Q: How does a helical binder grip a site where greasy and aromatic side chains lie among charged ones? The target is a transcriptional regulator from Halobacteria, and the binder is an 82-residue minibinder.

Target: MDDELGDIRYIINSKYREYVILDLSEGISYPTKIKDNHDARLPNISRALTELQERDVVEVVADEHPGKLYALTDYGETLVERMYEEELF

Starting design: SEEEERRRAEEIEEEMLRVIQRLLKANRRPGRSEETKEEYRAAYNYIFGIVMKLDGGEIDAEEARRAFEAKRDIYDALMALR

The two are predicted to dock like this:
Amino acid sequence: MDDELGDIRYIINSKYREYVILDLSEGISYPTKIKDNHDARLPNISRALTELQERDVVEVVADEHPGKLYALTDYGETLVERMYEEELF
Amino acid sequence: SEEEERRRAEEIEEEMLRVIQRLLKANRRPGRSEETKEEYRAAYNYIFGIVMKLDGGEIDAEEARRAFEAKRDIYDALMALR
């Protein structure tokens, strides 16, 4: 219960984690695509993906060198649904 | 033109990502044998390999389309499984 609010605050505390979540809420993606969509630097997007993966919000669904394909987990979809319902985007 | 190439690359990439997502969803259904799961994974990993080559500039949109279409029958068969 408390973990959802904590993870939502974690997401909104970083514009890079927000960029990742915004893009993955639209479908699967990969770091270069996310950085290009938001005019960001790849290391910042990659770090945000790793941080969200550690919290089970996102997951790697395909891994073809040199890149990884990411999706929201079921938990991540639950968080995003709650964020939309509460207008936190 | 370079803008037309970029547009065609974006178009095929979006299509490839949609097919990957459908294959991923189909693979996650309960009751899939490990053998079937391997077939789904092989298919969407193949497509993602094309996405990465396209993004990295190793191939252009036409080359990506050809590689993607080369296994269309496999994607269609996997999508038709219940």

A: It has to cover the nonpolar patches while accommodating the charges. Every structure and binding outcome here is a computer prediction, not a measurement.

At the start, the binder's first helix lays L17, I20, Q21 and L24 against target loop residue I28, while E13 and R28 pair with the target's K33 and E59. On the second helix, F48, V51, M52 and D55 gather around target Y30, with F48 also reaching A62, E64 and G67 through L69.

Q: What does E13D do in the binder's first helix?

A: It ranks higher and becomes the working design. Aspartate keeps the hydrogen bond and packing with target Y30 and the salt bridge to K33. Binder L17 now meets Y30 too, and D55 hydrogen-bonds to target T32, so the shorter acid may let its neighbours settle closer.

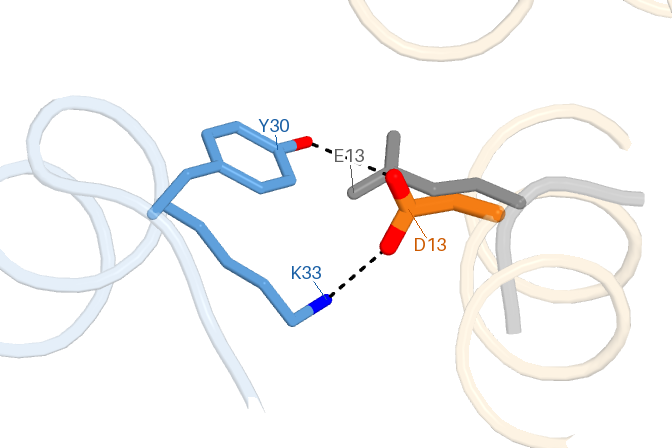
E13D beside target Y30 and K33, with the old side chain gray, the new one orange and target residues blue. The close-ups each come from a single predicted structure, whose polar contacts are dashed; the text counts only contacts that most of the models share.

Q: And Q21H+L24M, further along that helix?

A: The modelled interaction gets much weaker. Position 21 still rests on target I28 and position 24 on V61, while binder D55 loses its hydrogen bond to T32. Those small differences hardly explain the drop.

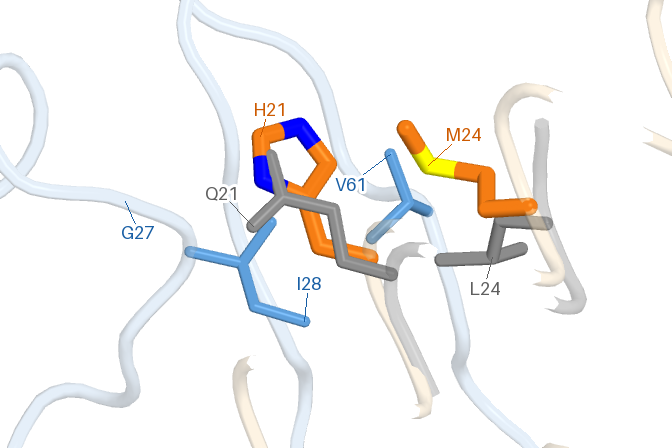
Q21H+L24M with target G27, I28 and V61.

Q: What about Q21H+L24F?

A: It ranks about level, so the working design stays. F24 lies against target E59 as well as V61. Both pairs contain H21, so beside that histidine the model prefers phenylalanine to methionine, perhaps because a flat ring covers more of the strand.

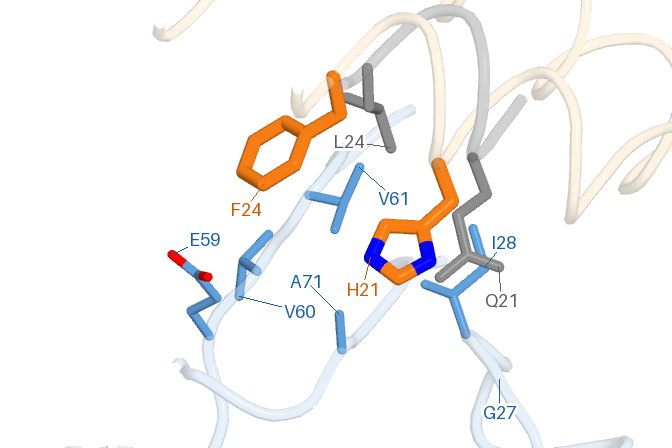
Q21H+L24F with target I28, E59 and V61.

Q: How does M52F fare on the second helix?

A: It comes out behind in the prediction. The ring keeps methionine's contacts with target Y30 and G67 and adds L69. Binder N45 gains a hydrogen bond to E64, but F48 leaves E64 and Y44 leaves A62. The rigid ring may disturb its neighbours' fit.

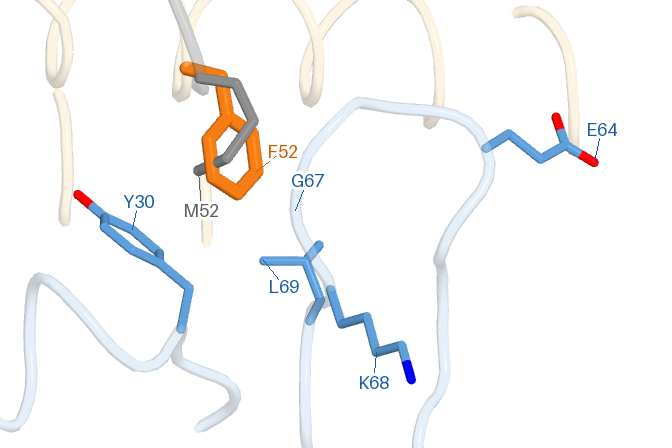
M52F with target Y30, G67 and L69.

Q: What happens with D13L+L17I?

A: It ranks far lower, and the model cannot place the binder with confidence. Leucine cannot make the polar bonds that D13 makes to target Y30 and K33, and isoleucine branches closer to the backbone than L17 does. Either change could be responsible.

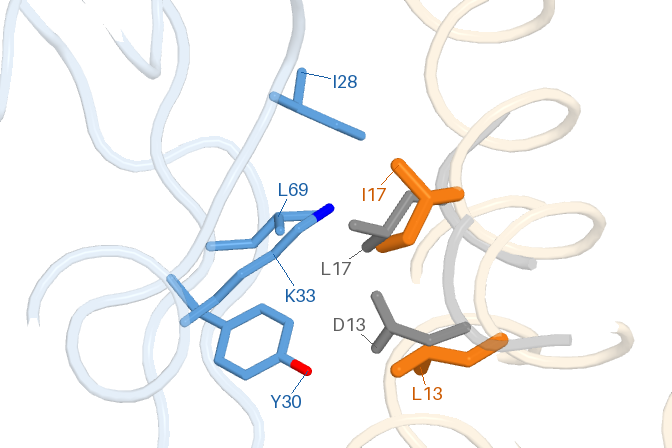
D13L+L17I with target I28, Y30 and K33.

Q: And D13G by itself?

A: The predicted effect is negative. Without a side chain, position 13 gives up target Y30 and K33. Binder D55 picks up a hydrogen bond to Y30, apparently too little to compensate. Glycine also tends to loosen a helix.

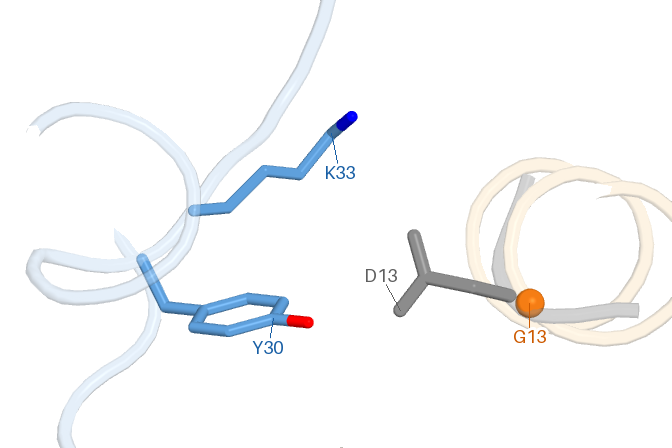
D13G with target Y30 and K33.

Q: What does L17W+L24F bring?

A: It falls far behind in the prediction, despite several new hydrogen bonds to the target backbone. W17 trades target I28 for S29 and L69, and F24 adds I28 and A71, but binder D13 loses both Y30 and K33. Since F24 was tolerated alongside H21, crowding by tryptophan is the likelier cause.

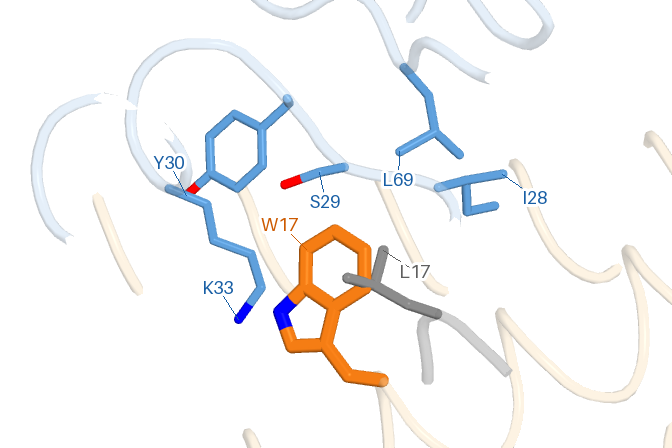
L17W with target I28, S29, Y30, K33 and L69.

Q: How about L17E+L24I?

A: This is predicted to be very harmful, and no reliable binding arrangement emerges. A charge replaces the leucine that covers target I28, Y30 and K33, and partly burying it could be costly. The isoleucine at 24 may contribute too.

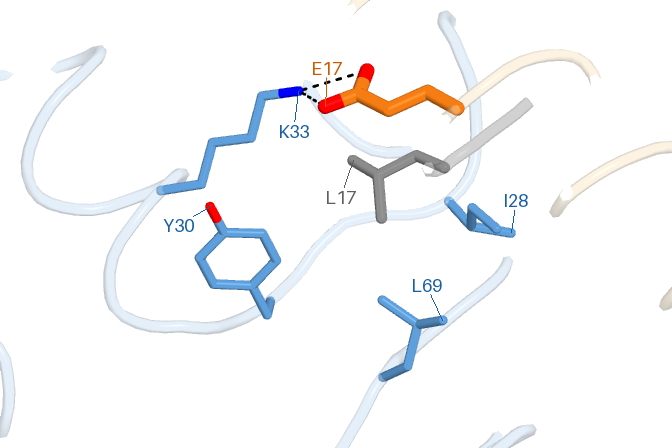
L17E with target I28, Y30 and K33.

Q: What does I20S do?

A: The modelled interaction weakens sharply. Isoleucine spans target I28 and L69, whereas serine only grazes I28. The binder shifts, D13 leaves Y30 and L17 leaves I28, though D55 finds Y30 and K33 as polar partners. Nonpolar bulk at 20 seems to hold the helix in register.

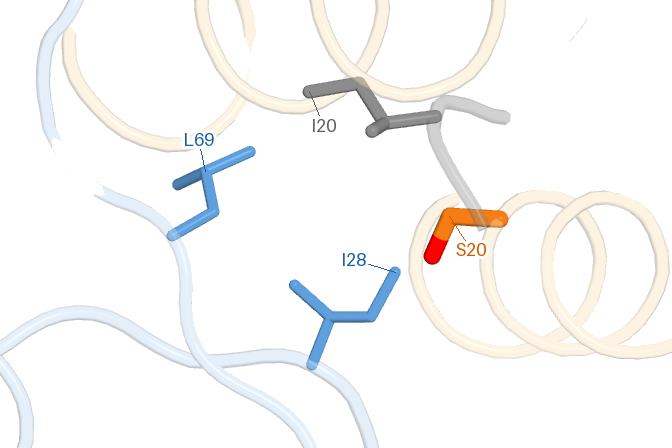
I20S with target I28 and L69.

Q: And K37L+Y44M, both in the second helix?

A: The pair comes out ahead in the prediction and is carried forward. Position 37 has no stable contact with the target before or after, and M44 gives up the tyrosine's contact with A62. Binder N45 now rests on target E64, while D55 touches T32 without a hydrogen bond. The contacts don't explain the gain, and neither change can be credited alone.

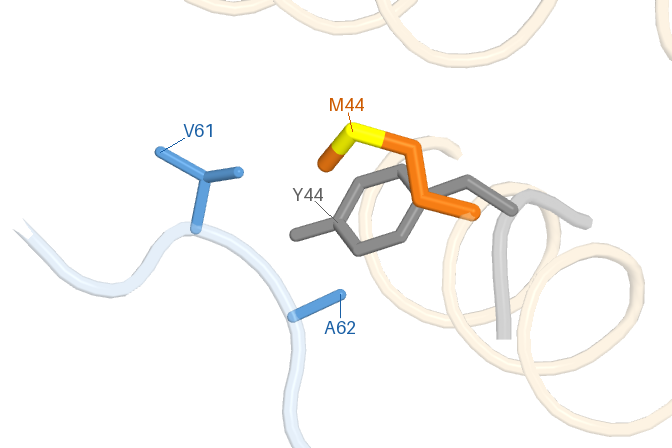
Y44M with target V61 and A62.

Q: What comes of D13G+V51K?

A: It is predicted to be harmless, with no real gain, and is not kept. G13 again loses target Y30 and K33, while K51 lies against Y30 as valine did. Binder L17 and F48 lose Y30, but R28 gains a hydrogen bond to the backbone of target L72. Lysine may offset the glycine, although the working design has also changed since D13G was tried alone.

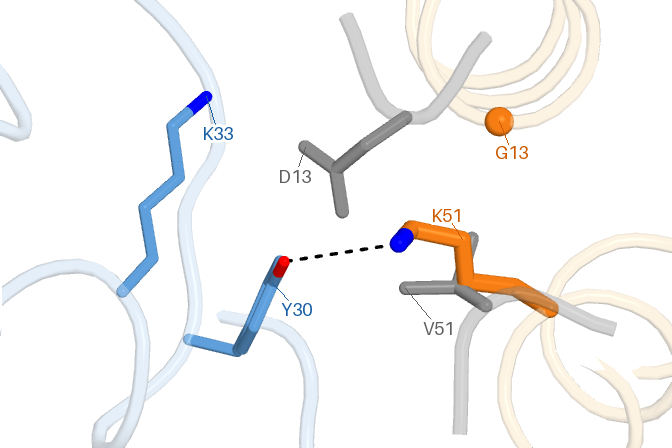
D13G+V51K with target Y30 and K33.

Q: How does E14D+L17I rank?

A: Much lower. D14 forms a salt bridge with target K33, which E14 only brushed, and I17 exchanges K33 for I28 while keeping Y30. The contacts give no clear cause, though both changes bring in residues less suited to a helix.

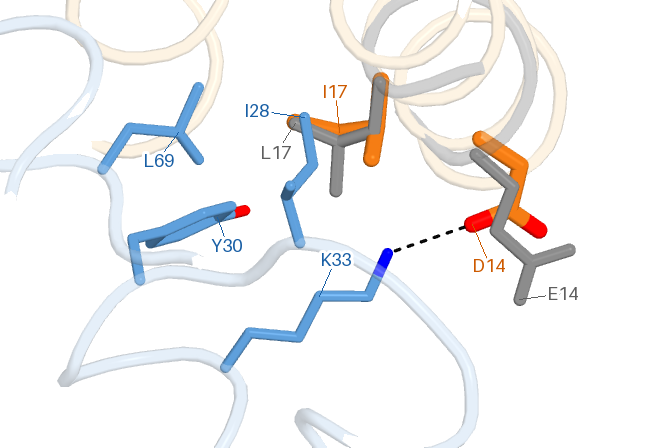
E14D+L17I with target I28, Y30 and K33.

Q: And Q21M?

A: Its predicted effect is negative. Methionine keeps target I28 and adds G27, so the loss is not one of coverage. Glutamine's amide can hydrogen-bond to a loop backbone, which may suit this spot better.

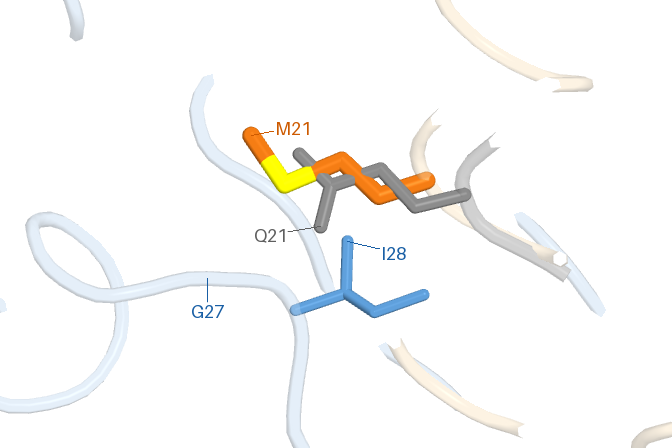
Q21M with target G27 and I28.

Q: What about L17H+M52H?

A: It ranks far lower, and the binder's position becomes uncertain. Two nonpolar side chains that flank target Y30, one from each helix, turn into polar rings. That probably spoils the packing, though their shares cannot be separated.

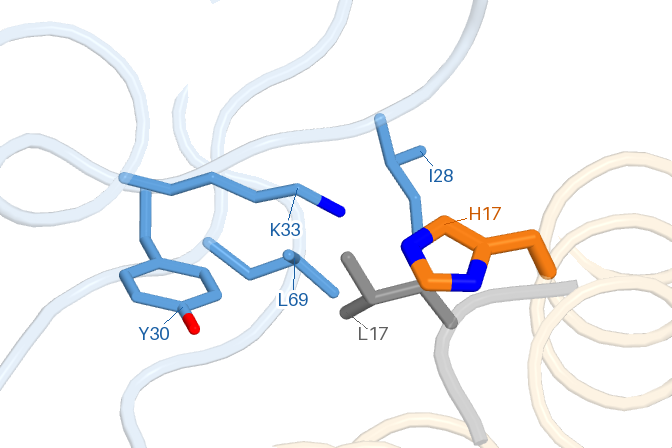
L17H with target I28, Y30 and K33.

Q: What is the outcome of D13E+L17F?

A: The modelled interaction gets weaker. F17 covers target I28, Y30 and K33, but E13 loses the salt bridge and only skims Y30. Binder V51 and D55 stop packing on Y30, although D55 hydrogen-bonds to it. As with tryptophan, a large ring at 17 may displace the acid at 13.

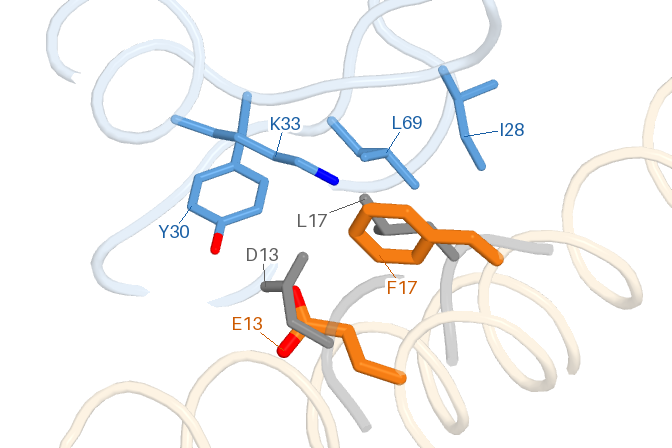
D13E+L17F with target I28, Y30 and K33.

Q: And D13E+D55Q?

A: This step is predicted to be helpful and becomes the working design. E13 keeps all of aspartate's contacts with target Y30 and K33. Q55 leaves T32 and adds a hydrogen bond to Y30, while binder R28 bonds to the backbone of target L72. The change at 55 also removes a negative charge that starts out near target D36. Since glutamate earlier ranked below aspartate at 13, Q55 is the likelier source of the gain, but it is never tested alone.

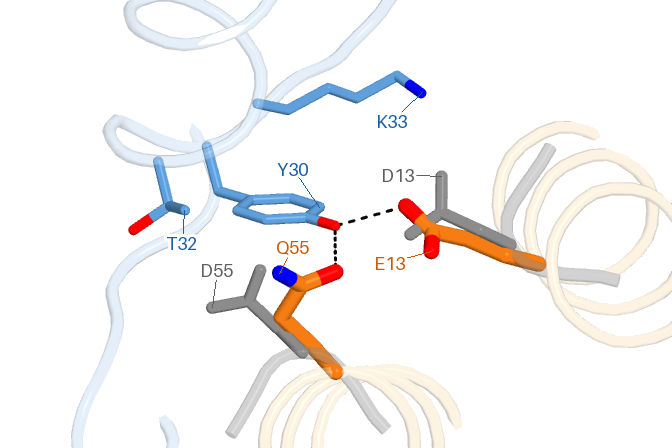
D13E+D55Q with target Y30, T32 and K33.

Q: Which design is best overall?

A: That one, which ranks far above the start and has a confidently predicted interface. With position 13 back to glutamate, it differs from the start by K37L+Y44M+D55Q.

Final design: SEEEERRRAEEIEEEMLRVIQRLLKANRRPGRSEETLEEYRAAMNYIFGIVMKLQGGEIDAEEARRAFEAKRDIYDALMALR

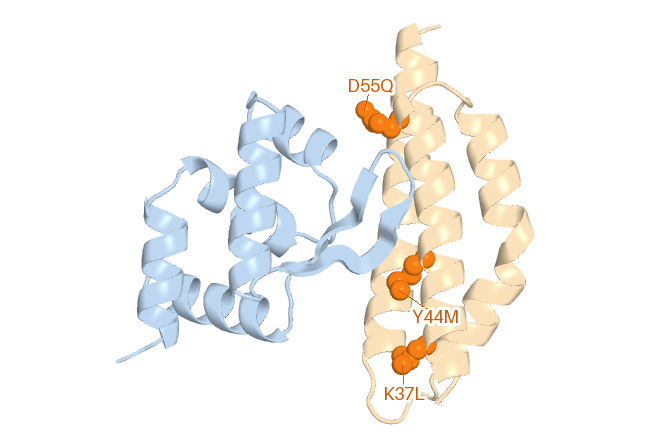
The whole final complex, with the target pale blue, the binder pale orange and side chains that differ from the start as orange spheres.

Q: So what does this target want from a binder?

A: The predictions favor a nonpolar core with polar partners at its rim. Binder I20 spans target I28 and L69, L17 covers I28 and K33, and L24 meets V61, where phenylalanine also seems tolerated. F48, V51 and M52 surround target Y30, though F48 is never varied.

At the rim, they favor an acid at 13 for target Y30 and K33, glutamine at 21 for the I28 backbone, and probably a neutral amide at 55 for Y30. Binder R28, also unvaried, pairs with target E59.

They disfavor a small polar residue at 20, methionine at 21 and phenylalanine at 52. Every replacement of L17 also ranks lower, although each comes with a second change. Extra contacts offer little predicted benefit when they disturb the fit around target I28 and Y30.